# Substitutions in a nanobody against elongation factor 1-beta

The target was elongation factor 1-beta from a Nitrososphaeria archaeon.

Target sequence: MAKVFMIVRIMPTDEDVDLEELVSKIKSSLPENIEVSSTKIEPFAYGLNVLNVVFKMPDEEGYPAKLEEYLKSFEEISEFEIVGLSRT

Starting nanobody, numbered sequentially along the chain: QVQLQESGGGLVQPGGSLRLSCAASGSVSGIIIEGWYRQPPGKQREWVATIEDDGNIDYADSVKGRFAISRDNAKNTVYLQMNDLKPEDTAVYYCNAFTLDGNSWGQGTQVTVSS

Co-folded model of the target and the binder:
């Protein structure tokens, strides 16, 4: 089955956001057929960390839009950016 | 950053076997997917096989049942066992790693299947 892996860099609203808790929230209500493959929390700047998440989904129309709408629903997220992708 | 080095290519007769190796170095903890691609003479690079960090494996239809990808995490090395080789498998084989910084590629190893 054709799949897409999408790296999304997620910026929290401030340094007080618990990124481990945010990962758990993201995983808990994922849209159907979208999975989390990997996560990594990295220092960014001025005490702020960023969350990198790799999402796995079918290589089918509509799934990137579903993911974007899902991520927009989190008040803890200031912005997010697709920084890489791989198709098999 | 991740650096990749392929090895194990060579000349083999139809029906023969080869095992390719891809040693990864550098920021290897950031690797999400590793895989093999190949570029046949005069053709575009094509996907062969991938292994995800969770162990999930996928193959191109043209190699299913003949090729096997595996990973040795202690050595940071991914292997491609190629069995029942055919002339159409002749290509430069490239190792690939997908990380947060994008795709990294090895320099390639030549596989030639000829009688």
């Amino acid at each position: 089955m054709a799949k897409v892996f999408m790296i999304v860099r997620i910026m929290p609203t401030d340094e007080d956001v618990d990124l481990e808790e945010l990962v758990s929230k993201i995983k808990s209500s994922l849209p159907e057929n979208i999975e989390v493959s990997s996560t990594k929390i990295e220092p960014f700047a001025y005490g702020l960390n960023v969350l990198n998440v790799v999402f796995k989904m079918p290589d089918e129309e509509g799934y990137p839009a579903k993911l974007e709408e899902y991520l927009k629903s989190f008040e803890e997220i200031s912005e997010f950016e697709i920084v890489g992708l791989s198709r098999t | 950053q991740v650096q990749l080095q392929e090895s194990g290519g060579g000349l083999v007769q139809p029906g023969g076997s080869l095992r390719l190796s891809c040693a990864a170095s550098g920021s290897v903890s950031g690797i999400i997917i590793e895989g093999w691609y190949r570029q046949p003479p005069g053709k575009q690079r094509e996907w062969v096989a991938t292994i995800e960090d969770d162990g999930n494996i996928d193959y191109a239809d043209s190699v299913k049942g003949r090729f096997a990808i595996s990973r040795d995490n202690a050595k940071n090395t991914v292997y491609l066992q190629m069995n029942d080789l055919k002339p159409e498998d002749t290509a430069v084989y490239y190792c690939n790693a997908f990380t947060l910084d994008g795709n990294s590629w090895g320099q390639g190893t030549q596989v030639t299947v000829s009688s």

Every structure and every effect on binding described here was predicted by computation, not measured.

## I33F

Ile33, in the binder's CDR1, lay against the target's Phe5. The I33F variant was predicted to engage the target about as strongly as the starting design, which remained the template. The new ring also met Phe5 and found no further partner, suggesting that the extra bulk was tolerated but added little.

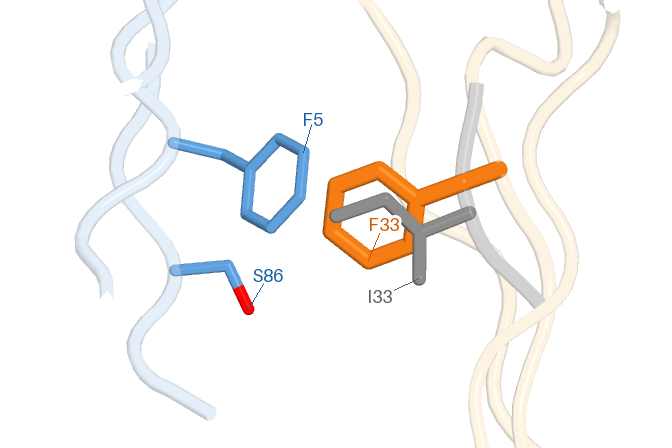
I33F beside target Phe5 and Ser86, with the old side chain gray, the new one orange and target residues blue. Here and below, any dashes link polar atoms that lie close in one sampled model; only those that persist from model to model count as bonds in the text.

## N56A + L100P

The binder's Asn56, in CDR2, grazed target Lys3 and Lys56, while Leu100, in CDR3, rested on target Ile7, Lys40 and Asn52. All told, the N56A + L100P variant bound more weakly in the prediction and was set aside. It could not be placed reliably on the target. Proline may have distorted CDR3, but its effect could not be separated from that of the alanine.

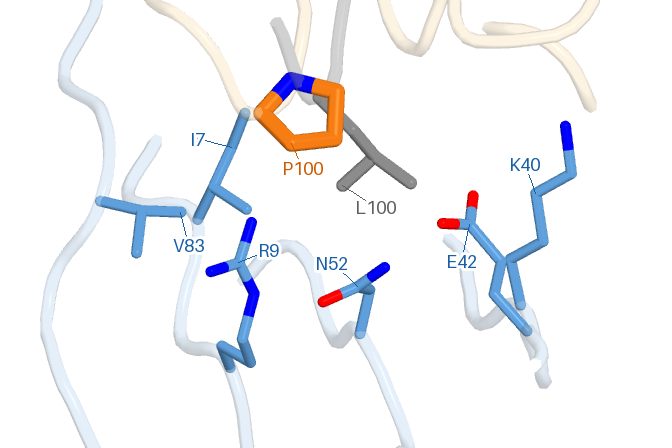
L100P near target Ile7, Lys40, Glu42 and Asn52.

## D58N + F98E

Asp58 in CDR2 formed a salt bridge with target Lys3, and Phe98 in CDR3 covered target Phe5, Ile7, Gly84, Leu85 and Ser86. D58N + F98E left the predicted hold looser than the template's, with no dependable binding geometry. One substitution removed a complementary charge and the other brought a charge to a largely nonpolar patch; either could have been responsible.

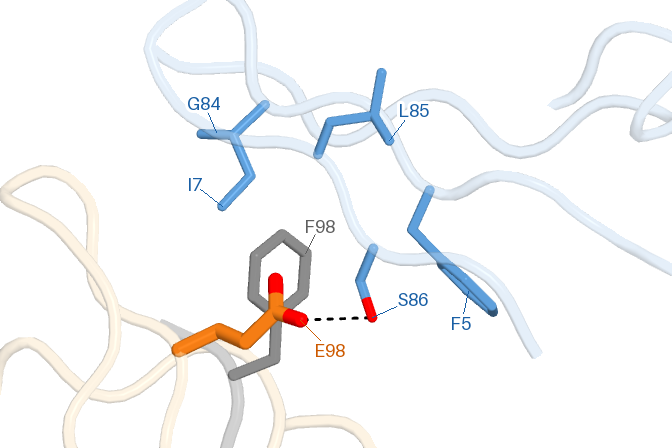
F98E with target Phe5, Ile7, Gly84, Leu85 and Ser86.

## N103W

Asn103 in CDR3 made only glancing contact with target Leu85. Following N103W, the binder was predicted to bind more weakly, and asparagine was retained. Tryptophan might have been expected to suit a neighboring leucine, but the complex became uncertain, and the contacts offered no explanation.

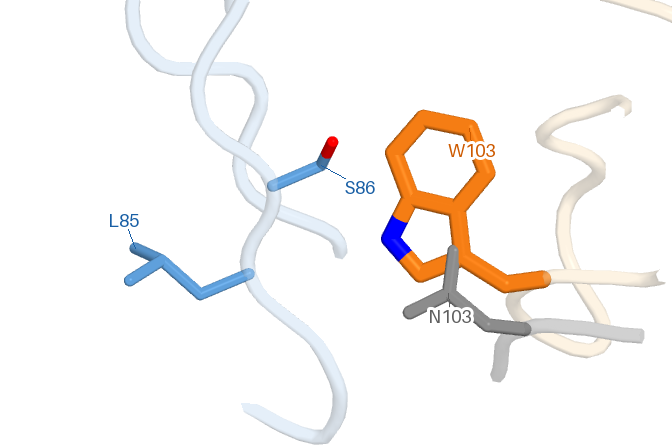
N103W beside target Leu85 and Ser86.

## F98E

This variant changed only the binder's Phe98, the ring spanning target Phe5, Ile7 and the stretch from Gly84 to Ser86. With F98E, predicted binding got worse, and no clear docking arrangement emerged. Glutamate here was therefore sufficient for a decline even with Asp58 intact, probably because it gave up the aromatic contact and offered a carboxylate to hydrophobic neighbors.

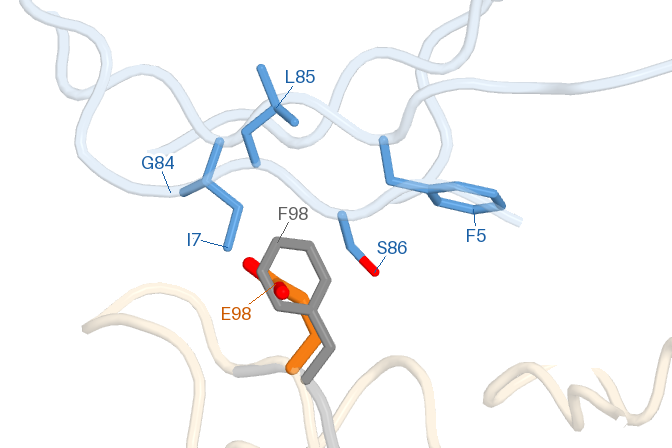
F98E on its own, facing target Phe5, Ile7 and Gly84 to Ser86.

## L100D

The binder's Leu100, in contact with target Ile7, Lys40 and Asn52, was changed to aspartate. The predicted outcome was a decline, and the model could not settle on a complex. Although Lys40 offered an opposite charge, the leucine had probably been using the hydrocarbon stem of that lysine together with Ile7, a surface poorly suited to aspartate.

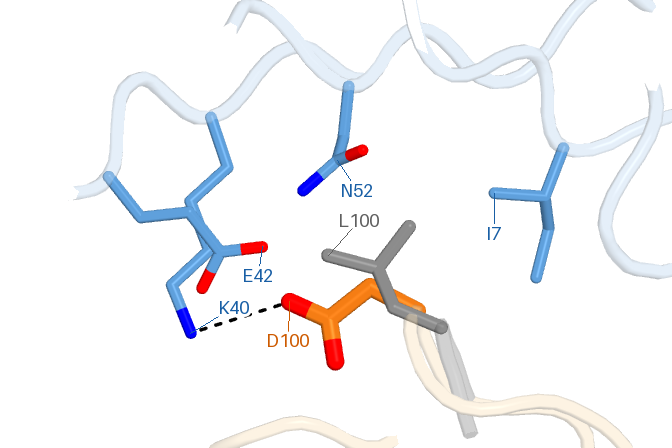
L100D among target Ile7, Lys40, Glu42 and Asn52.

## E52D + T99W

The binder's Glu52, in CDR2, formed salt bridges with target Lys3 and Lys56 and leaned on Phe5; Thr99 in CDR3 brushed target Ile7. The E52D + T99W variant engaged the target less strongly than the template in the calculation, and its placement was doubtful. Aspartate may have been too short to serve the lysines, or tryptophan too large for the loop.

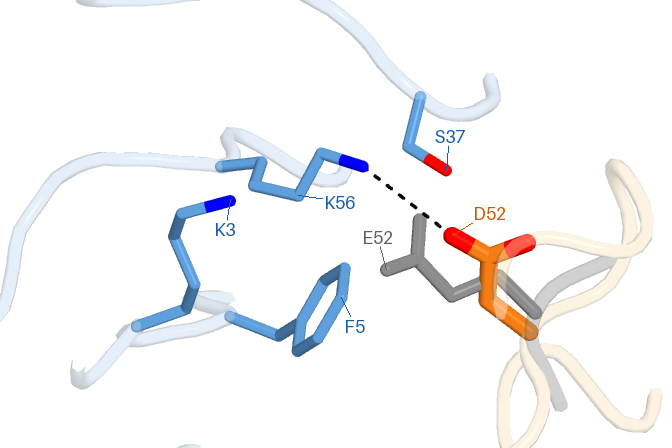
E52D with target Lys3, Phe5, Ser37 and Lys56.

## I32V + T50I

Ile32 in CDR1 contacted target Ile7 and Val54, and Thr50 in CDR2 just reached target Thr88. Overall, the I32V + T50I variant was predicted to bind about as before, so the template stood. Val32 kept Val54 but lost Ile7, whereas Ile50 settled against target Phe5 and Thr88. A loss and a gain of nonpolar contact may have cancelled, or neither may have mattered much.

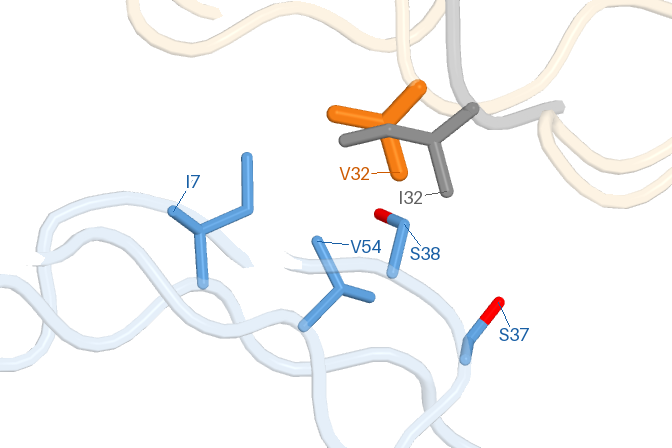
I32V near target Ile7, Ser37, Ser38 and Val54.

## I33T

The binder's Ile33, against target Phe5, was replaced by threonine, which is also branched at the beta carbon but smaller and more polar. I33T left the predicted hold tighter, and this variant became the template.

Thr33 still touched Phe5, and elsewhere the binder's framework Tyr37 gained a hydrogen bond to the backbone of target Arg87. The benefit may thus have been indirect, arising from a small shift in how the nanobody sat.

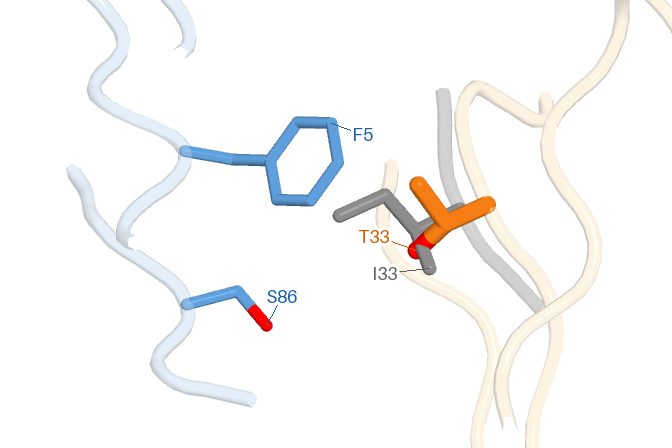
I33T beside target Phe5 and Ser86.

## F98D

In the Thr33 template, the binder's Phe98 rested on target Phe5, Ile7, Leu85 and Ser86. Following F98D, predicted binding was much weaker, and no credible complex was obtained. As with glutamate, the likely cost was losing the ring and stripping water from a charge that had no partner on this patch.

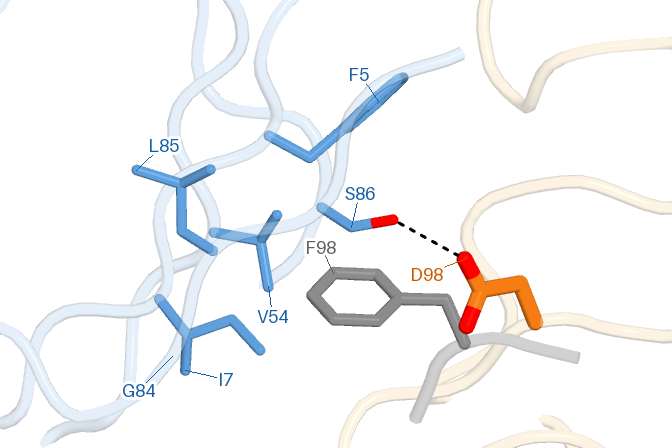
F98D facing target Phe5, Ile7, Val54, Leu85 and Ser86.

## I32F + F98Y

The binder's Ile32 now lay on target Ser38 and Val54, while Phe98 occupied the patch around target Phe5 and Ile7. With I32F + F98Y, predicted binding got far worse, and the binder's position became uncertain. Both substitutions added volume, so crowding was plausible. The pair did not show whether the tyrosine hydroxyl would have been tolerated alone.

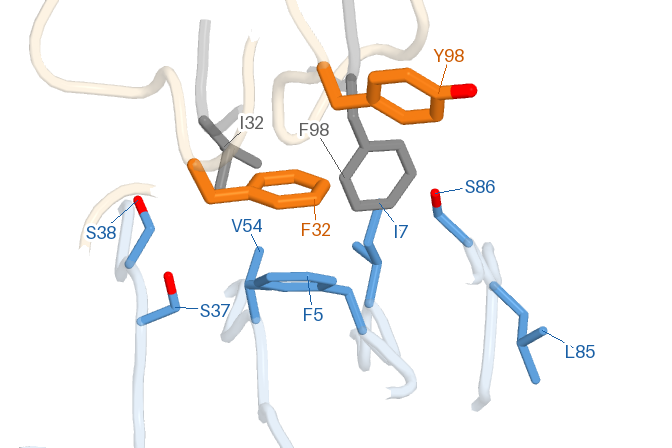
I32F and F98Y with target Phe5, Ile7, Ser38, Val54 and Leu85.

## T50I + E52Y

The binder's Thr50 skimmed target Thr88, and its Glu52 touched target Phe5 while pairing with Lys56. These were changed to isoleucine and tyrosine. The computed outcome was a steep decline, without a trustworthy bound structure. Because T50I had appeared earlier in a neutral pair, suspicion fell on E52Y, which exchanged a salt bridge for a bulky ring, although it was never tested alone.

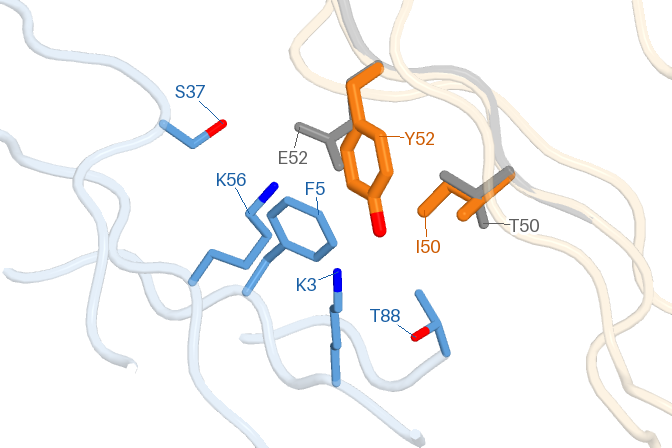
T50I and E52Y, overlaid on the earlier design's pose, near target Lys3, Phe5, Lys56 and Thr88.

## I32W

The binder's Ile32, on target Ser38 and Val54, was the only residue changed here. The I32W variant was predicted to engage the target less strongly than the template and could not be docked with any certainty. Together with the valine and phenylalanine variants, this suggested room for a compact aliphatic group but not for a large ring.

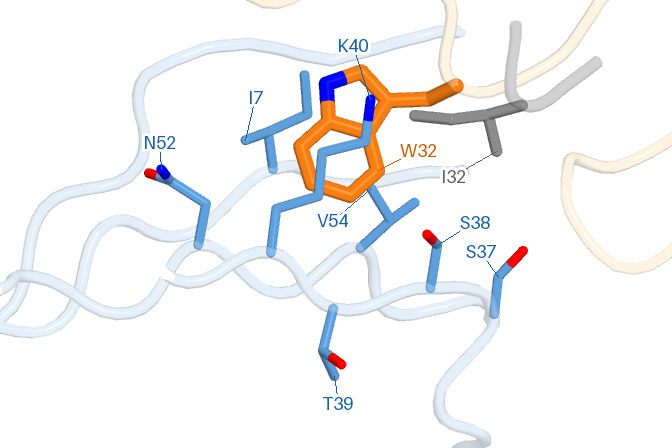
I32W near target Ile7, Ser38, Lys40 and Val54.

## F98L

Leucine was placed at the binder's position 98, where phenylalanine had covered target Phe5, Ile7, Leu85 and Ser86. On balance, the F98L variant bound more weakly in the model, with its orientation unresolved, and Phe98 stayed. Hydrophobicity alone appeared insufficient: the broad, flat ring probably covered this strand surface in a way that a branched chain could not.

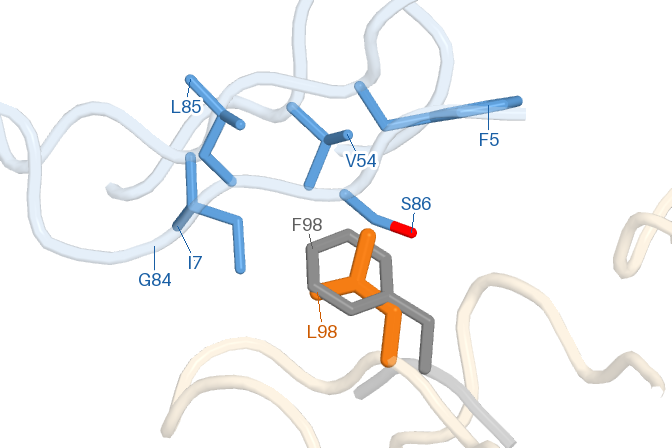
F98L facing target Phe5, Ile7, Val54, Leu85 and Ser86.

## D53G

Asp53 in CDR2 had only marginal contact with target Ser37. D53G left the predicted hold about as it was, and the template was unchanged. Glycine made no persistent contact with the target, so the aspartate side chain had probably contributed little to recognition.

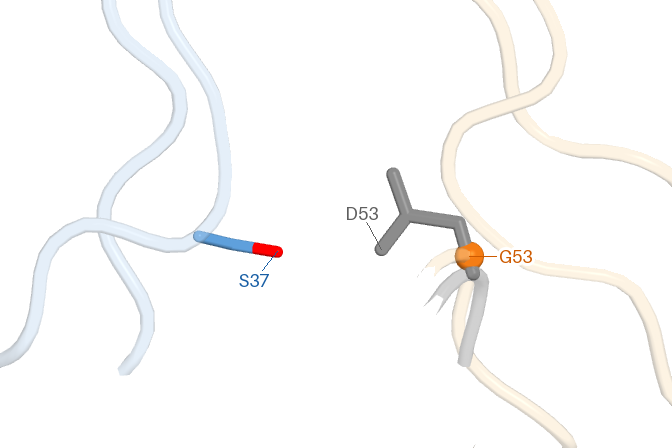
D53G beside target Ser37.

## L100V

The binder's Leu100, lying on target Ile7, Lys40 and Asn52, was shortened to valine. Following L100V, the binder was predicted to bind much more strongly, and the variant became the template, carrying Thr33 and Val100.

Valine kept target Lys40 and Asn52 and exchanged Ile7 for Val54. Elsewhere, the binder's Ile32 reached target Phe5, its Asp58 regained the salt bridge to target Lys3, and its Asp101 formed one with target Lys40. A shorter side chain that was still nonpolar seemed to let the surfaces fit more closely, with benefits extending to CDR1 and CDR2.

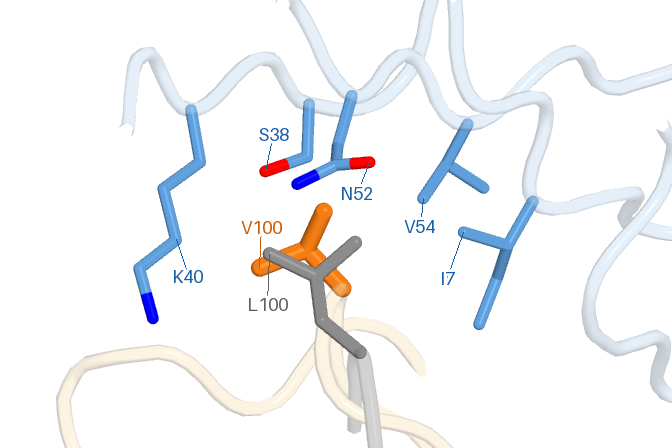
L100V among target Ile7, Ser38, Lys40, Asn52 and Val54.

## T99M + V100P

In CDR3, Thr99 lightly touched target Ile7, and Val100 sat against target Lys40, Asn52 and Val54. With T99M + V100P, predicted binding got far worse, and no well-defined complex remained. Proline is close to valine in size but restricts the backbone and lacks an amide hydrogen, so it may have bent the loop. Methionine could have contributed as well.

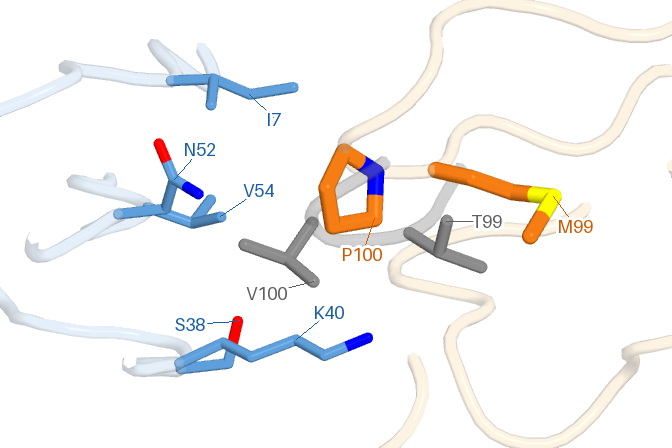
T99M and V100P near target Ile7, Lys40, Asn52 and Val54.

## T33L + N56D

The binder's Thr33 contacted target Phe5, and its Asn56 grazed target Lys3. They were changed to leucine and aspartate. The predicted outcome was an improvement, and both substitutions were kept.

Leu33 maintained the contact with Phe5, and Asp56 formed a salt bridge with Lys3, while the hydrogen bond from binder Tyr37 to target Arg87 disappeared. The added charge pairing was a plausible source of the gain, but neither substitution was isolated.

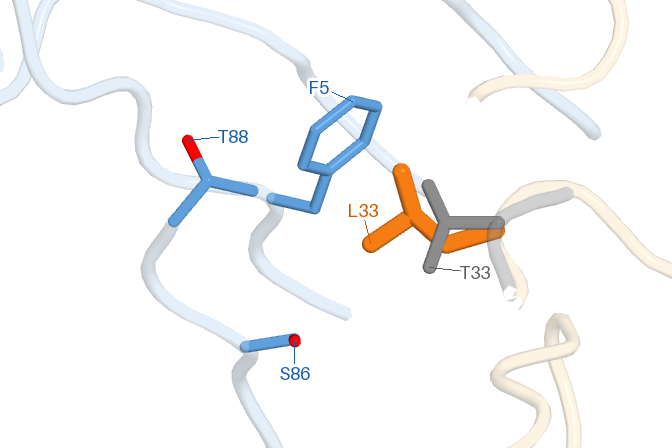
T33L beside target Phe5, Ser86 and Thr88.

## What the predictions favor against this target

The best design carried I33L + N56D + L100V relative to the start. It was predicted to bind far better than the starting nanobody, although its modelled interface was only moderately certain.

Final sequence: QVQLQESGGGLVQPGGSLRLSCAASGSVSGIILEGWYRQPPGKQREWVATIEDDGDIDYADSVKGRFAISRDNAKNTVYLQMNDLKPEDTAVYYCNAFTVDGNSWGQGTQVTVSS

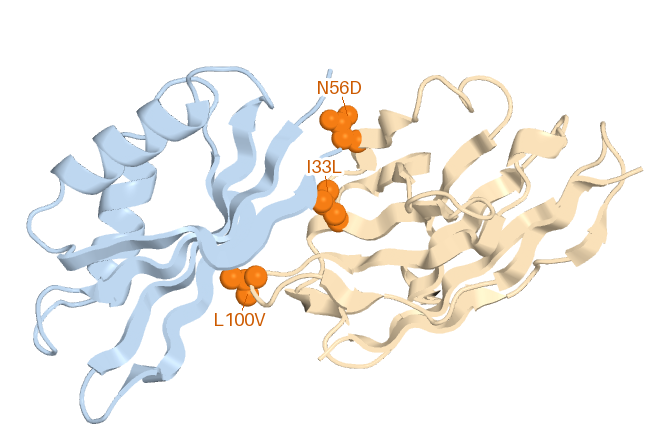
The final complex, with the target pale blue, the binder pale orange and side chains that differ from the start as orange spheres.

The predictions favored a nonpolar center on the target's strands, around Phe5, Ile7 and Val54. On the binder, this called for phenylalanine at 98, a compact aliphatic residue at 32 and valine at 100. Binder position 33 was more permissive, touching target Phe5 with every side chain tried, and the binder's Trp47 and Thr50 covered target Thr88.

Around that center, the models favored acidic groups facing the target's lysines. The binder's Glu52 paired with Lys3 and Lys56, its Asp56 and Asp58 with Lys3, and its Asp101 with Lys40, though Asp101 also lay near the like charge of target Glu42.

The predictions argued against acids at binder positions 98 and 100, leucine at 98, and tryptophan at 32 or 103. Proline at 100 and replacements of Glu52, Asp58 or Thr99 also warranted caution, although each was seen only alongside another substitution.